# Side-chain replacements in a nanobody designed against a tick transposon protein

The target was a tick transposon protein from Rhipicephalus.

Target sequence: MYYPPPHKPLNREDAVAWRQLQNNSFSCLYILHLFHPAQYPSYCLYCGANPTVYHCTWECPQPQGYRPIPSPSHSSWETALTSSEPQEQRRLIQRARGVARPNGALN

Starting nanobody, numbered sequentially along the chain: QVKLQESGGGLVQPGGSLRLSCASSVPLSSFLLMGWYRQAPGKQRELVAGILFDGEINYADSVKGRFTISRDDAKNTVFLQMNSLTTEDTAVYYCNAHRNEGSRLYEYWGQGTQVTVSS

Structure prediction before any mutation:
Amino acid sequence: MYYPPPHKPLNREDAVAWRQLQNNSFSCLYILHLFHPAQYPSYCLYCGANPTVYHCTWECPQPQGYRPIPSPSHSSWETALTSSEPQEQRRLIQRARGVARPNGALN
Amino acid sequence: QVKLQESGGGLVQPGGSLRLSCASSVPLSSFLLMGWYRQAPGKQRELVAGILFDGEINYADSVKGRFTISRDDAKNTVFLQMNSLTTEDTAVYYCNAHRNEGSRLYEYWGQGTQVTVSS
């Protein structure tokens, strides 16, 4: 899947985060557990499922502080990552950061 | 298609050294996590060493100070330098990597290379 570059109105930090989300270089608890099993749990802290970026950001039925995505799918996630609307990009970045930190994906 | 190919295994005496290589058919920068696992006869496969996408490195306690993981991005190759080997290090060593392709996370394994430490 090819994703468009970040929208120009994003600030530098958000543009970087958007590219990381599109390129799946956003850290997630699943990868961190594989990297250091003694330090990171293997499950989403909210619902217990496999804590991939896709799960934590999009699929999770219990995202603390955010509304669950209705009828989540890999297809709708991929579509969201093609957005050129800066407000949508910012919302998704904010969501990804907000669910990643409690799961240990960001410092 | 992502392919991982290990090489460098063999027979070595205790106290000796070996260097394992894992050649990737794709750029190493495309991986979120790369690493080495091993499986000794009758034991479960265990993590030996890993490199996270940001360059952070972790080792199993049993190999710290003796093994070094490294990467050469120009050659698309991950290495495991193994020093001060003991019979406890005898195992099949596997290269492993993870990357996302679209919204899905994929795991790739090499075929394994045998390391035998015996006098």

Every structure and binding outcome described here was predicted by computation, and none was measured.

## Leucine 33 to phenylalanine

Binder Leu33, in CDR1, rested against target Ile31, Leu34 and Phe35. This variant and the starting design were predicted to bind about equally, so the latter remained the incumbent. Phe33 kept the contacts with Leu34 and Phe35 but not Ile31, suggesting that this hydrophobic patch accepted a ring without rewarding it.

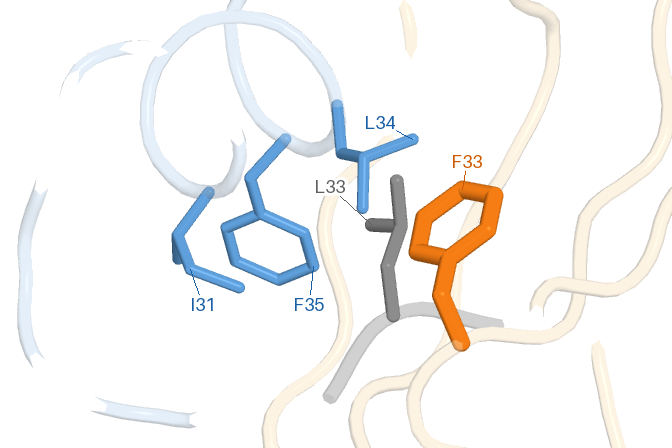
Leucine 33 (old side chain, gray) to phenylalanine (new, orange), with target Ile31, Leu34 and Phe35 (blue). Here and below, any dashes link polar atoms that lie close in one sampled model; the text goes by what most predictions agree on, which may be fewer bonds.

## Leucine 33 to tyrosine and serine 103 to lysine

Binder Leu33 lay on that patch, while Ser103, in CDR3, hydrogen-bonded to target His74 and Glu78 and touched Trp77. With both replacements, the binder was predicted to bind far less tightly. No reliable pose emerged, and neither replacement could be blamed individually.

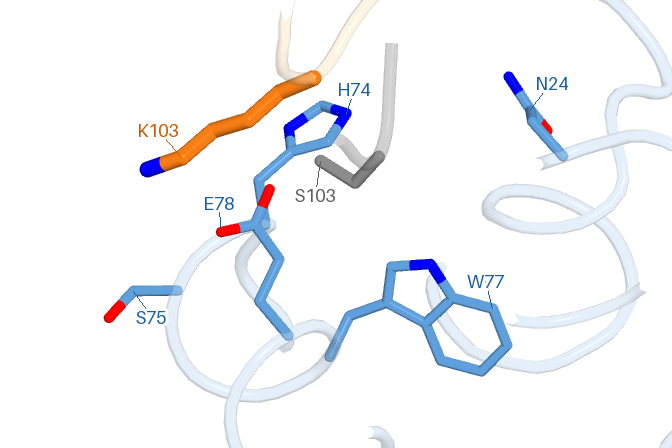
Serine 103 to lysine, with target His74, Trp77 and Glu78.

## Leucine 32 to glycine

Binder Leu32, in CDR1, contacted target Asn24, Ser25 and Ile31. On its replacement by glycine, predicted binding fell sharply. The variant could not be placed with confidence; removing the side chain probably sacrificed packing and may have loosened the loop.

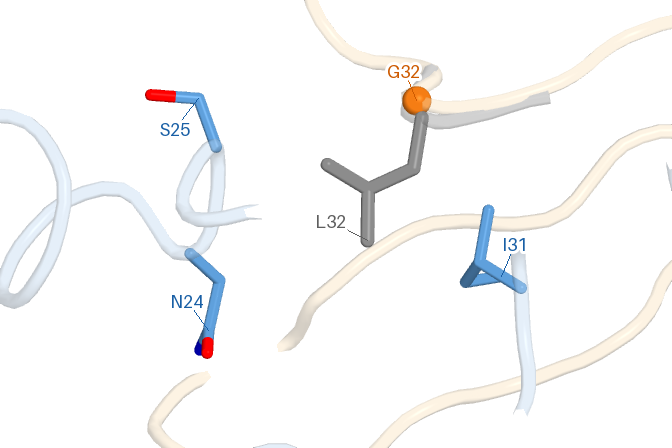
Leucine 32 to glycine, overlaid on the incumbent's pose, with target Asn24, Ser25 and Ile31.

## Serine 103 to arginine

Binder Ser103, which sat against target His74, Trp77 and Glu78, was next replaced alone. Against the incumbent, this variant was predicted to bind more weakly. Its pose was uncertain. Although arginine can pair with glutamate, it may have been too long for the site serine occupied.

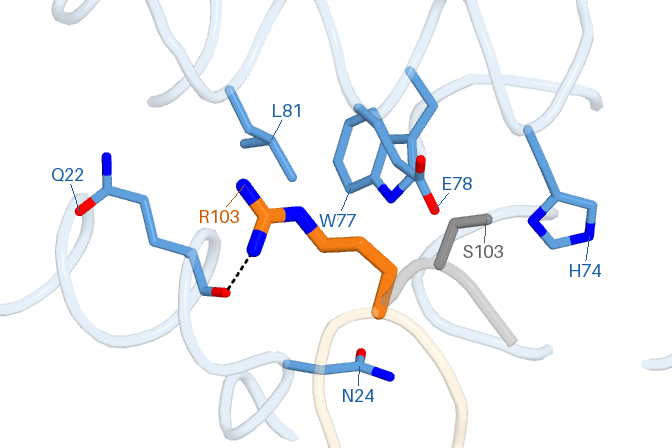
Serine 103 to arginine, with target His74, Trp77 and Glu78.

## Phenylalanine 53 to tyrosine and isoleucine 57 to threonine

In CDR2, binder Phe53 contacted target Ser25 and Ser27, while Ile57 only grazed target Phe35. With these replacements, the modelled binder appeared to bind about as tightly, and the incumbent stayed. Tyr53 retained only Ser27 and Thr57 remained marginal, consistent with both positions being peripheral.

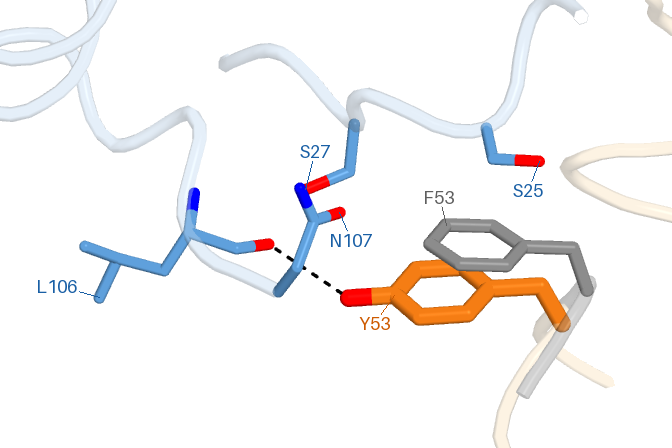
Phenylalanine 53 to tyrosine, with target Ser25 and Ser27.

## Serine 103 to asparagine

Binder Ser103 used both backbone and hydroxyl to bond with target His74 and Glu78. With asparagine there, predicted binding went down. No dependable pose was obtained, but the result suggested that polarity alone could not substitute for serine's size and geometry.

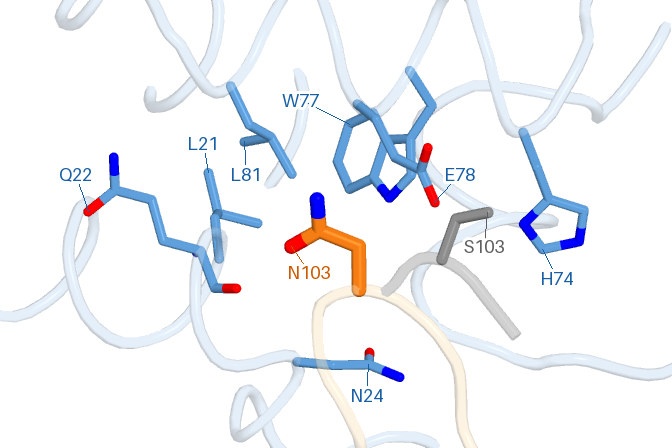
Serine 103 to asparagine, with target His74, Trp77 and Glu78.

## Arginine 104 to glutamine

Binder Arg104, in CDR3, lay against target His74 and hydrogen-bonded to it. Relative to the incumbent, the glutamine variant was computed to bind more weakly. Its contacts could not be assigned; the loss of arginine's reach or charge was a plausible cause.

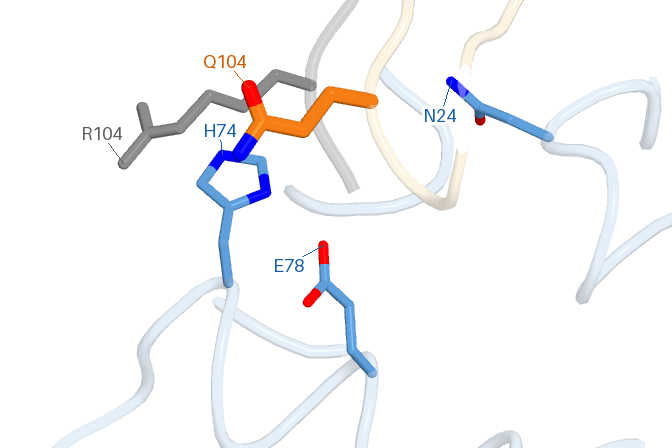
Arginine 104 to glutamine, with target Asn24, His74 and Glu78.

## Leucine 105 to tyrosine

Binder Leu105, in CDR3, packed against target Tyr30 and Ile31. With tyrosine, the binder was predicted to bind more tightly, and this variant became the incumbent.

Tyr105 kept those contacts, reached target Thr52 and Asn24, and hydrogen-bonded to the latter. New bonds also joined binder Asn100 to the target Asn23 backbone and the binder Arg104 backbone to Asn24, although some packing elsewhere on target Ile31 and His74 was lost. Tyrosine probably suited this mixed surface by preserving hydrophobic contact while adding a polar group.

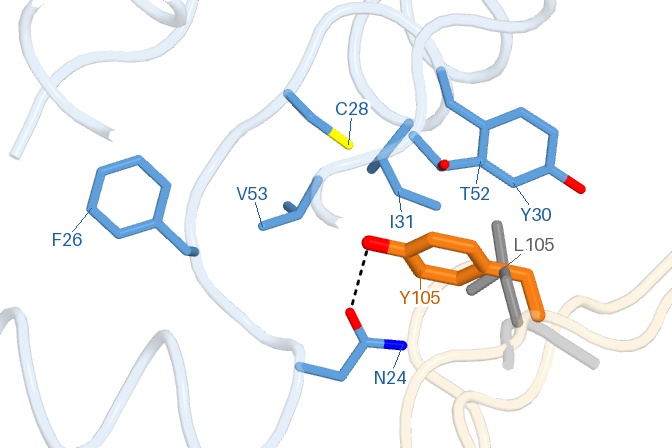
Leucine 105 to tyrosine, with target Asn24, Tyr30, Ile31 and Thr52.

## Asparagine 58 to tyrosine and glycine 102 to histidine

Binder Asn58, in CDR2, bonded to the target Phe35 backbone and touched His36; the backbone of binder Gly102, in CDR3, bonded to target Asn24. After both replacements, predicted binding dropped steeply. No trustworthy pose resulted. Loss of the asparagine's hydrogen bond may have contributed, but the two effects were not separated.

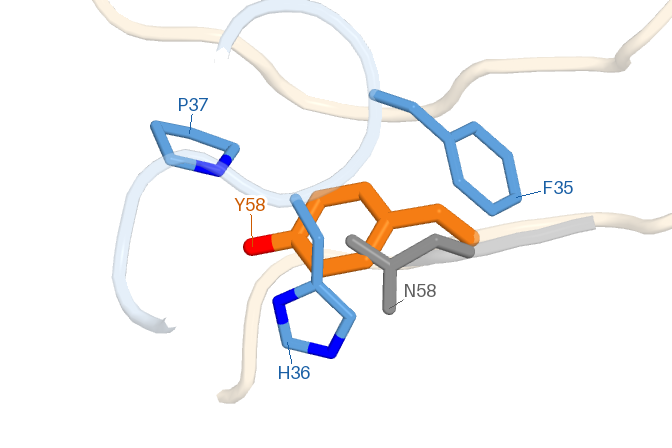
Asparagine 58 to tyrosine, overlaid on the incumbent's pose, with target Phe35, His36 and Pro37.

## Leucine 33 to methionine and arginine 104 to aspartate

Binder Leu33 touched target Leu34 and Phe35, while Arg104 engaged target His74 and, through its backbone, Asn24. Compared with the incumbent, the variant was predicted to bind more weakly.

Met33 preserved leucine's contacts, whereas Asp104 kept only the backbone bond. Neighbouring binder Ser103 lost its hold on target Glu78 and touched Tyr54 instead. Repulsion between aspartate and Glu78 could explain this, though neither replacement was tested alone.

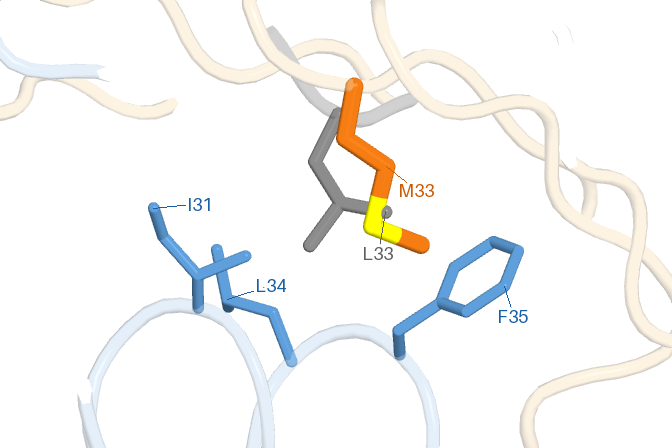
Leucine 33 to methionine, with target Ile31, Leu34 and Phe35.

## Glutamate 56 to tyrosine and asparagine 100 to tyrosine

Binder Glu56, in CDR2, lay against target Phe35, and Asn100, in CDR3, bonded to the target backbone at Asn23 and Asn24. With tyrosine at both positions, the binder was expected to bind much less tightly. Its placement was unresolved, so crowding by either ring remained conjecture.

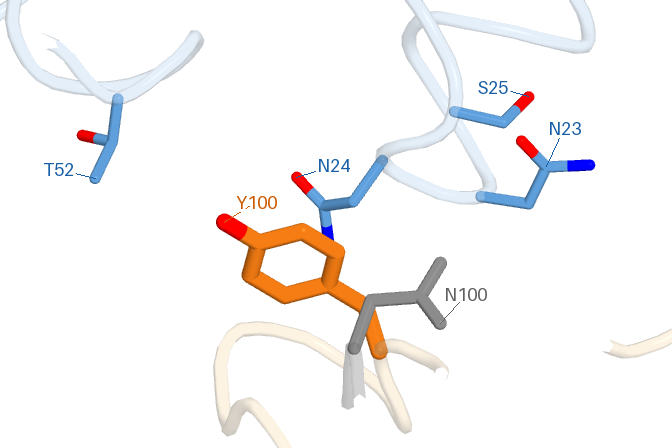
Asparagine 100 to tyrosine, with target Asn23, Asn24, Ser25 and Thr52.

## Leucine 52 to phenylalanine and serine 103 to aspartate

Binder Leu52, in CDR2, contacted target Phe35, and Ser103 bonded to target His74 and Glu78. For this pair, computed binding fell greatly. No convincing pose was found. A carboxylate beside Glu78 would probably be unfavorable, although the larger residue at binder position 52 may also have mattered.

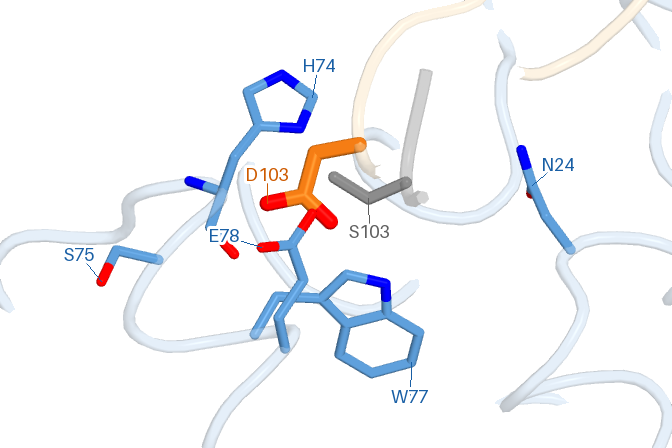
Serine 103 to aspartate, overlaid on the incumbent's pose, with target His74, Trp77 and Glu78.

## Serine 103 to asparagine alongside Tyr105

Binder Ser103, still bonded to target His74 and Glu78, was again replaced by asparagine, now with Tyr105 present. Against this incumbent, the variant was predicted to bind far more weakly.

Asn103 bonded to Glu78 but merely touched His74. The backbones of binder Gly102 and Arg104 lost their bonds to target Asn24, and framework Leu47 left target Pro37. The larger side chain seemed to displace the surrounding loop.

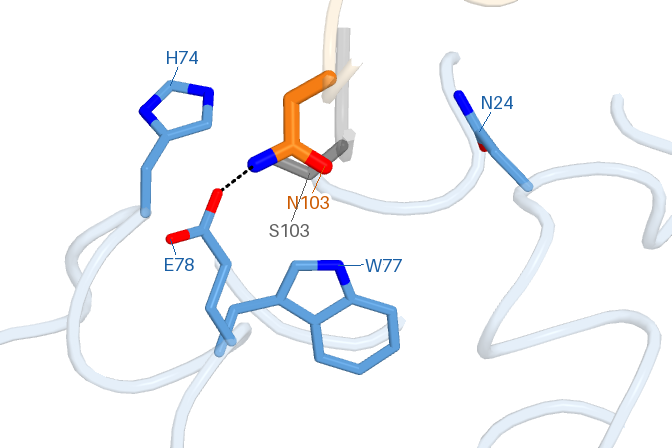
Serine 103 to asparagine, with target Asn24, His74, Trp77 and Glu78.

## Glycine 50 to proline and asparagine 58 to leucine

In CDR2, binder Gly50 scarcely reached target Phe35, while Asn58 bonded to that residue's backbone and touched target His36. With both replacements, the binder was predicted to bind much less tightly. The complex could not be modelled reliably. Leucine's side chain cannot hydrogen-bond and proline restricts the backbone, so either might have been responsible.

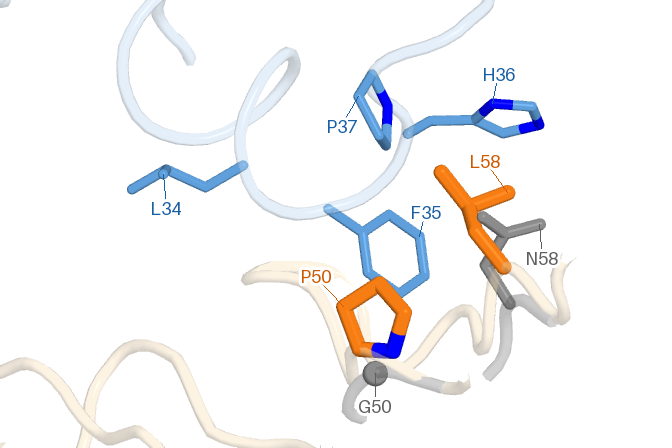
Glycine 50 to proline and asparagine 58 to leucine, overlaid on the incumbent's pose, with target Leu34, Phe35, His36 and Pro37.

## Glutamate 56 to arginine and asparagine 100 to glycine

Binder Glu56 contacted target Phe35, and Asn100 bonded to the backbone of target Asn23 and Asn24. Following these replacements, predicted binding went up, and both passed into the new incumbent.

Arg56 still lay against Phe35, while Gly100 only brushed Asn23 and Asn24. Binder Phe53, His98 and Ser103 gained packing against target Ser27, Ile31 and His74, respectively; Ser103 lost packing against target Glu78, and Arg104 its hydrogen bond to His74. These exchanges did not clearly explain the gain, which could not be credited to either replacement alone.

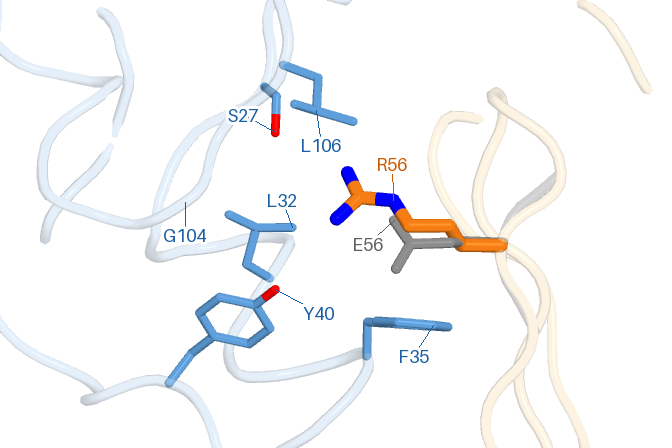
Glutamate 56 to arginine, with the earlier binder overlaid on the new pose near target Ser27, Phe35 and Tyr40.

## Glycine 102 to lysine

Binder Gly102 now made only glancing contact with target Asn24 and Glu78. Compared with the incumbent, the lysine variant was predicted to bind more tightly and took its place.

Lys102 bonded to Asn24 through its backbone and lay against Glu78, where binder Ser103 also regained packing. Binder Phe53 lost contact with target Ser27, and Tyr105 lost a bond to the target Val53 backbone. Charge complementarity with Glu78 plausibly helped, although no salt bridge was identified.

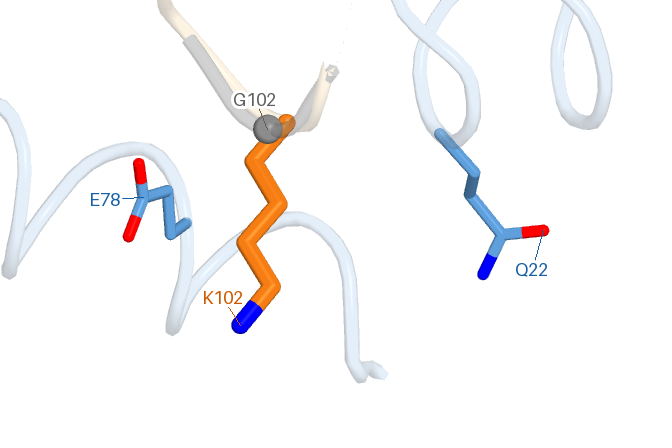
Glycine 102 to lysine, with target Gln22 and Glu78.

## Phenylalanine 53 to threonine

Binder Phe53 by then only skimmed target Ser25. With threonine, the binder was predicted to bind about as tightly, and the incumbent was retained. Thr53 made no persistent contact, while binder Ser103 gained one with target Tyr54. The ring therefore seemed dispensable.

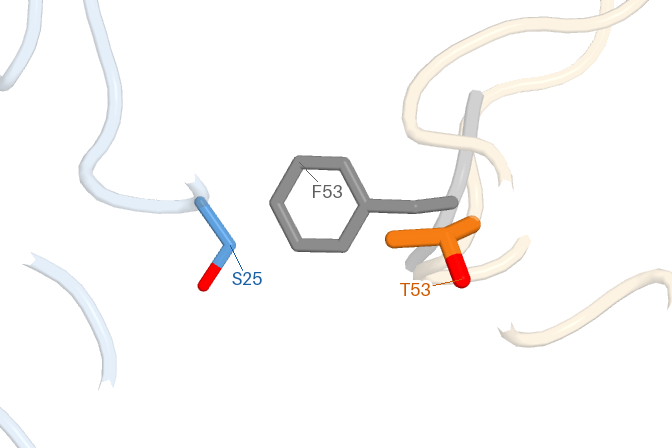
Phenylalanine 53 to threonine, with target Ser25.

## Arginine 104 to proline and tyrosine 105 to leucine

Binder Arg104 and Tyr105 both bonded to target Asn24 and between them touched target His74, Tyr30, Ile31 and Thr52. On their replacement, predicted binding declined sharply.

The pose shifted, and neither new residue held a steady contact. Binder Lys102 lost target Glu78 and Ser103 lost target His74, while binder Glu101 met Thr52. Proline, which lacks a backbone amide hydrogen, may have reshaped the loop, compounding the return to the less favored leucine.

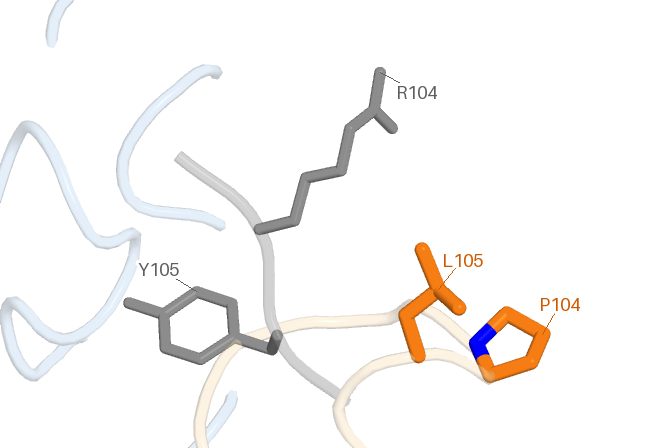
Arginine 104 to proline and tyrosine 105 to leucine, with the earlier binder overlaid on the new pose.

## The resulting design

The best design combined leucine 105 to tyrosine, glutamate 56 to arginine, asparagine 100 to glycine and glycine 102 to lysine. It was predicted to bind far better than the starting nanobody, with moderate confidence in its modelled interface.

Final sequence: QVKLQESGGGLVQPGGSLRLSCASSVPLSSFLLMGWYRQAPGKQRELVAGILFDGRINYADSVKGRFTISRDDAKNTVFLQMNSLTTEDTAVYYCNAHRGEKSRYYEYWGQGTQVTVSS

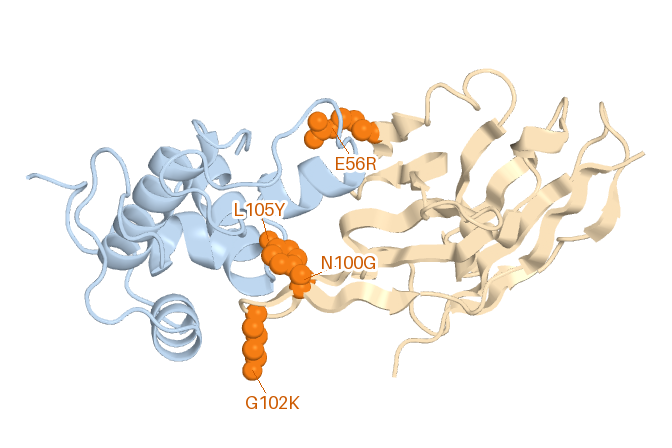
The final complex, with the target pale blue, the binder pale orange and side chains differing from the start as orange spheres.

## What the predictions favored

In CDR3, the predictions favored a compact hydroxyl residue flanked by long, basic side chains. Binder Ser103 bonded to target His74 and Glu78, and every variant with a larger residue there fared worse. Binder Lys102 and Arg104 lay against Glu78 and His74, respectively, while their backbones held target Asn24. At binder position 105, a polar aromatic was preferred to leucine, spanning target Asn24, Tyr30, Ile31 and Thr52.

The target's hydrophobic patch of Ile31, Leu34 and Phe35 was covered by binder Leu32, Leu33, Leu52, Arg56 and His98, with the amide of Asn58 bonding at its edge and Leu47 against target Pro37. Leucine was strongly preferred to glycine at binder position 32, whereas position 33 tolerated phenylalanine and position 53 was permissive. Arg56 and Gly100 were supported only as a pair.

The predictions argued against stripping binder Leu32, enlarging Ser103 or replacing Arg104. Less certainly, because the evidence came from paired replacements, they also disfavored acidic residues near target Glu78, the loss of binder Asn58, tyrosines at binder positions 56 and 100, and proline at positions 50 or 104.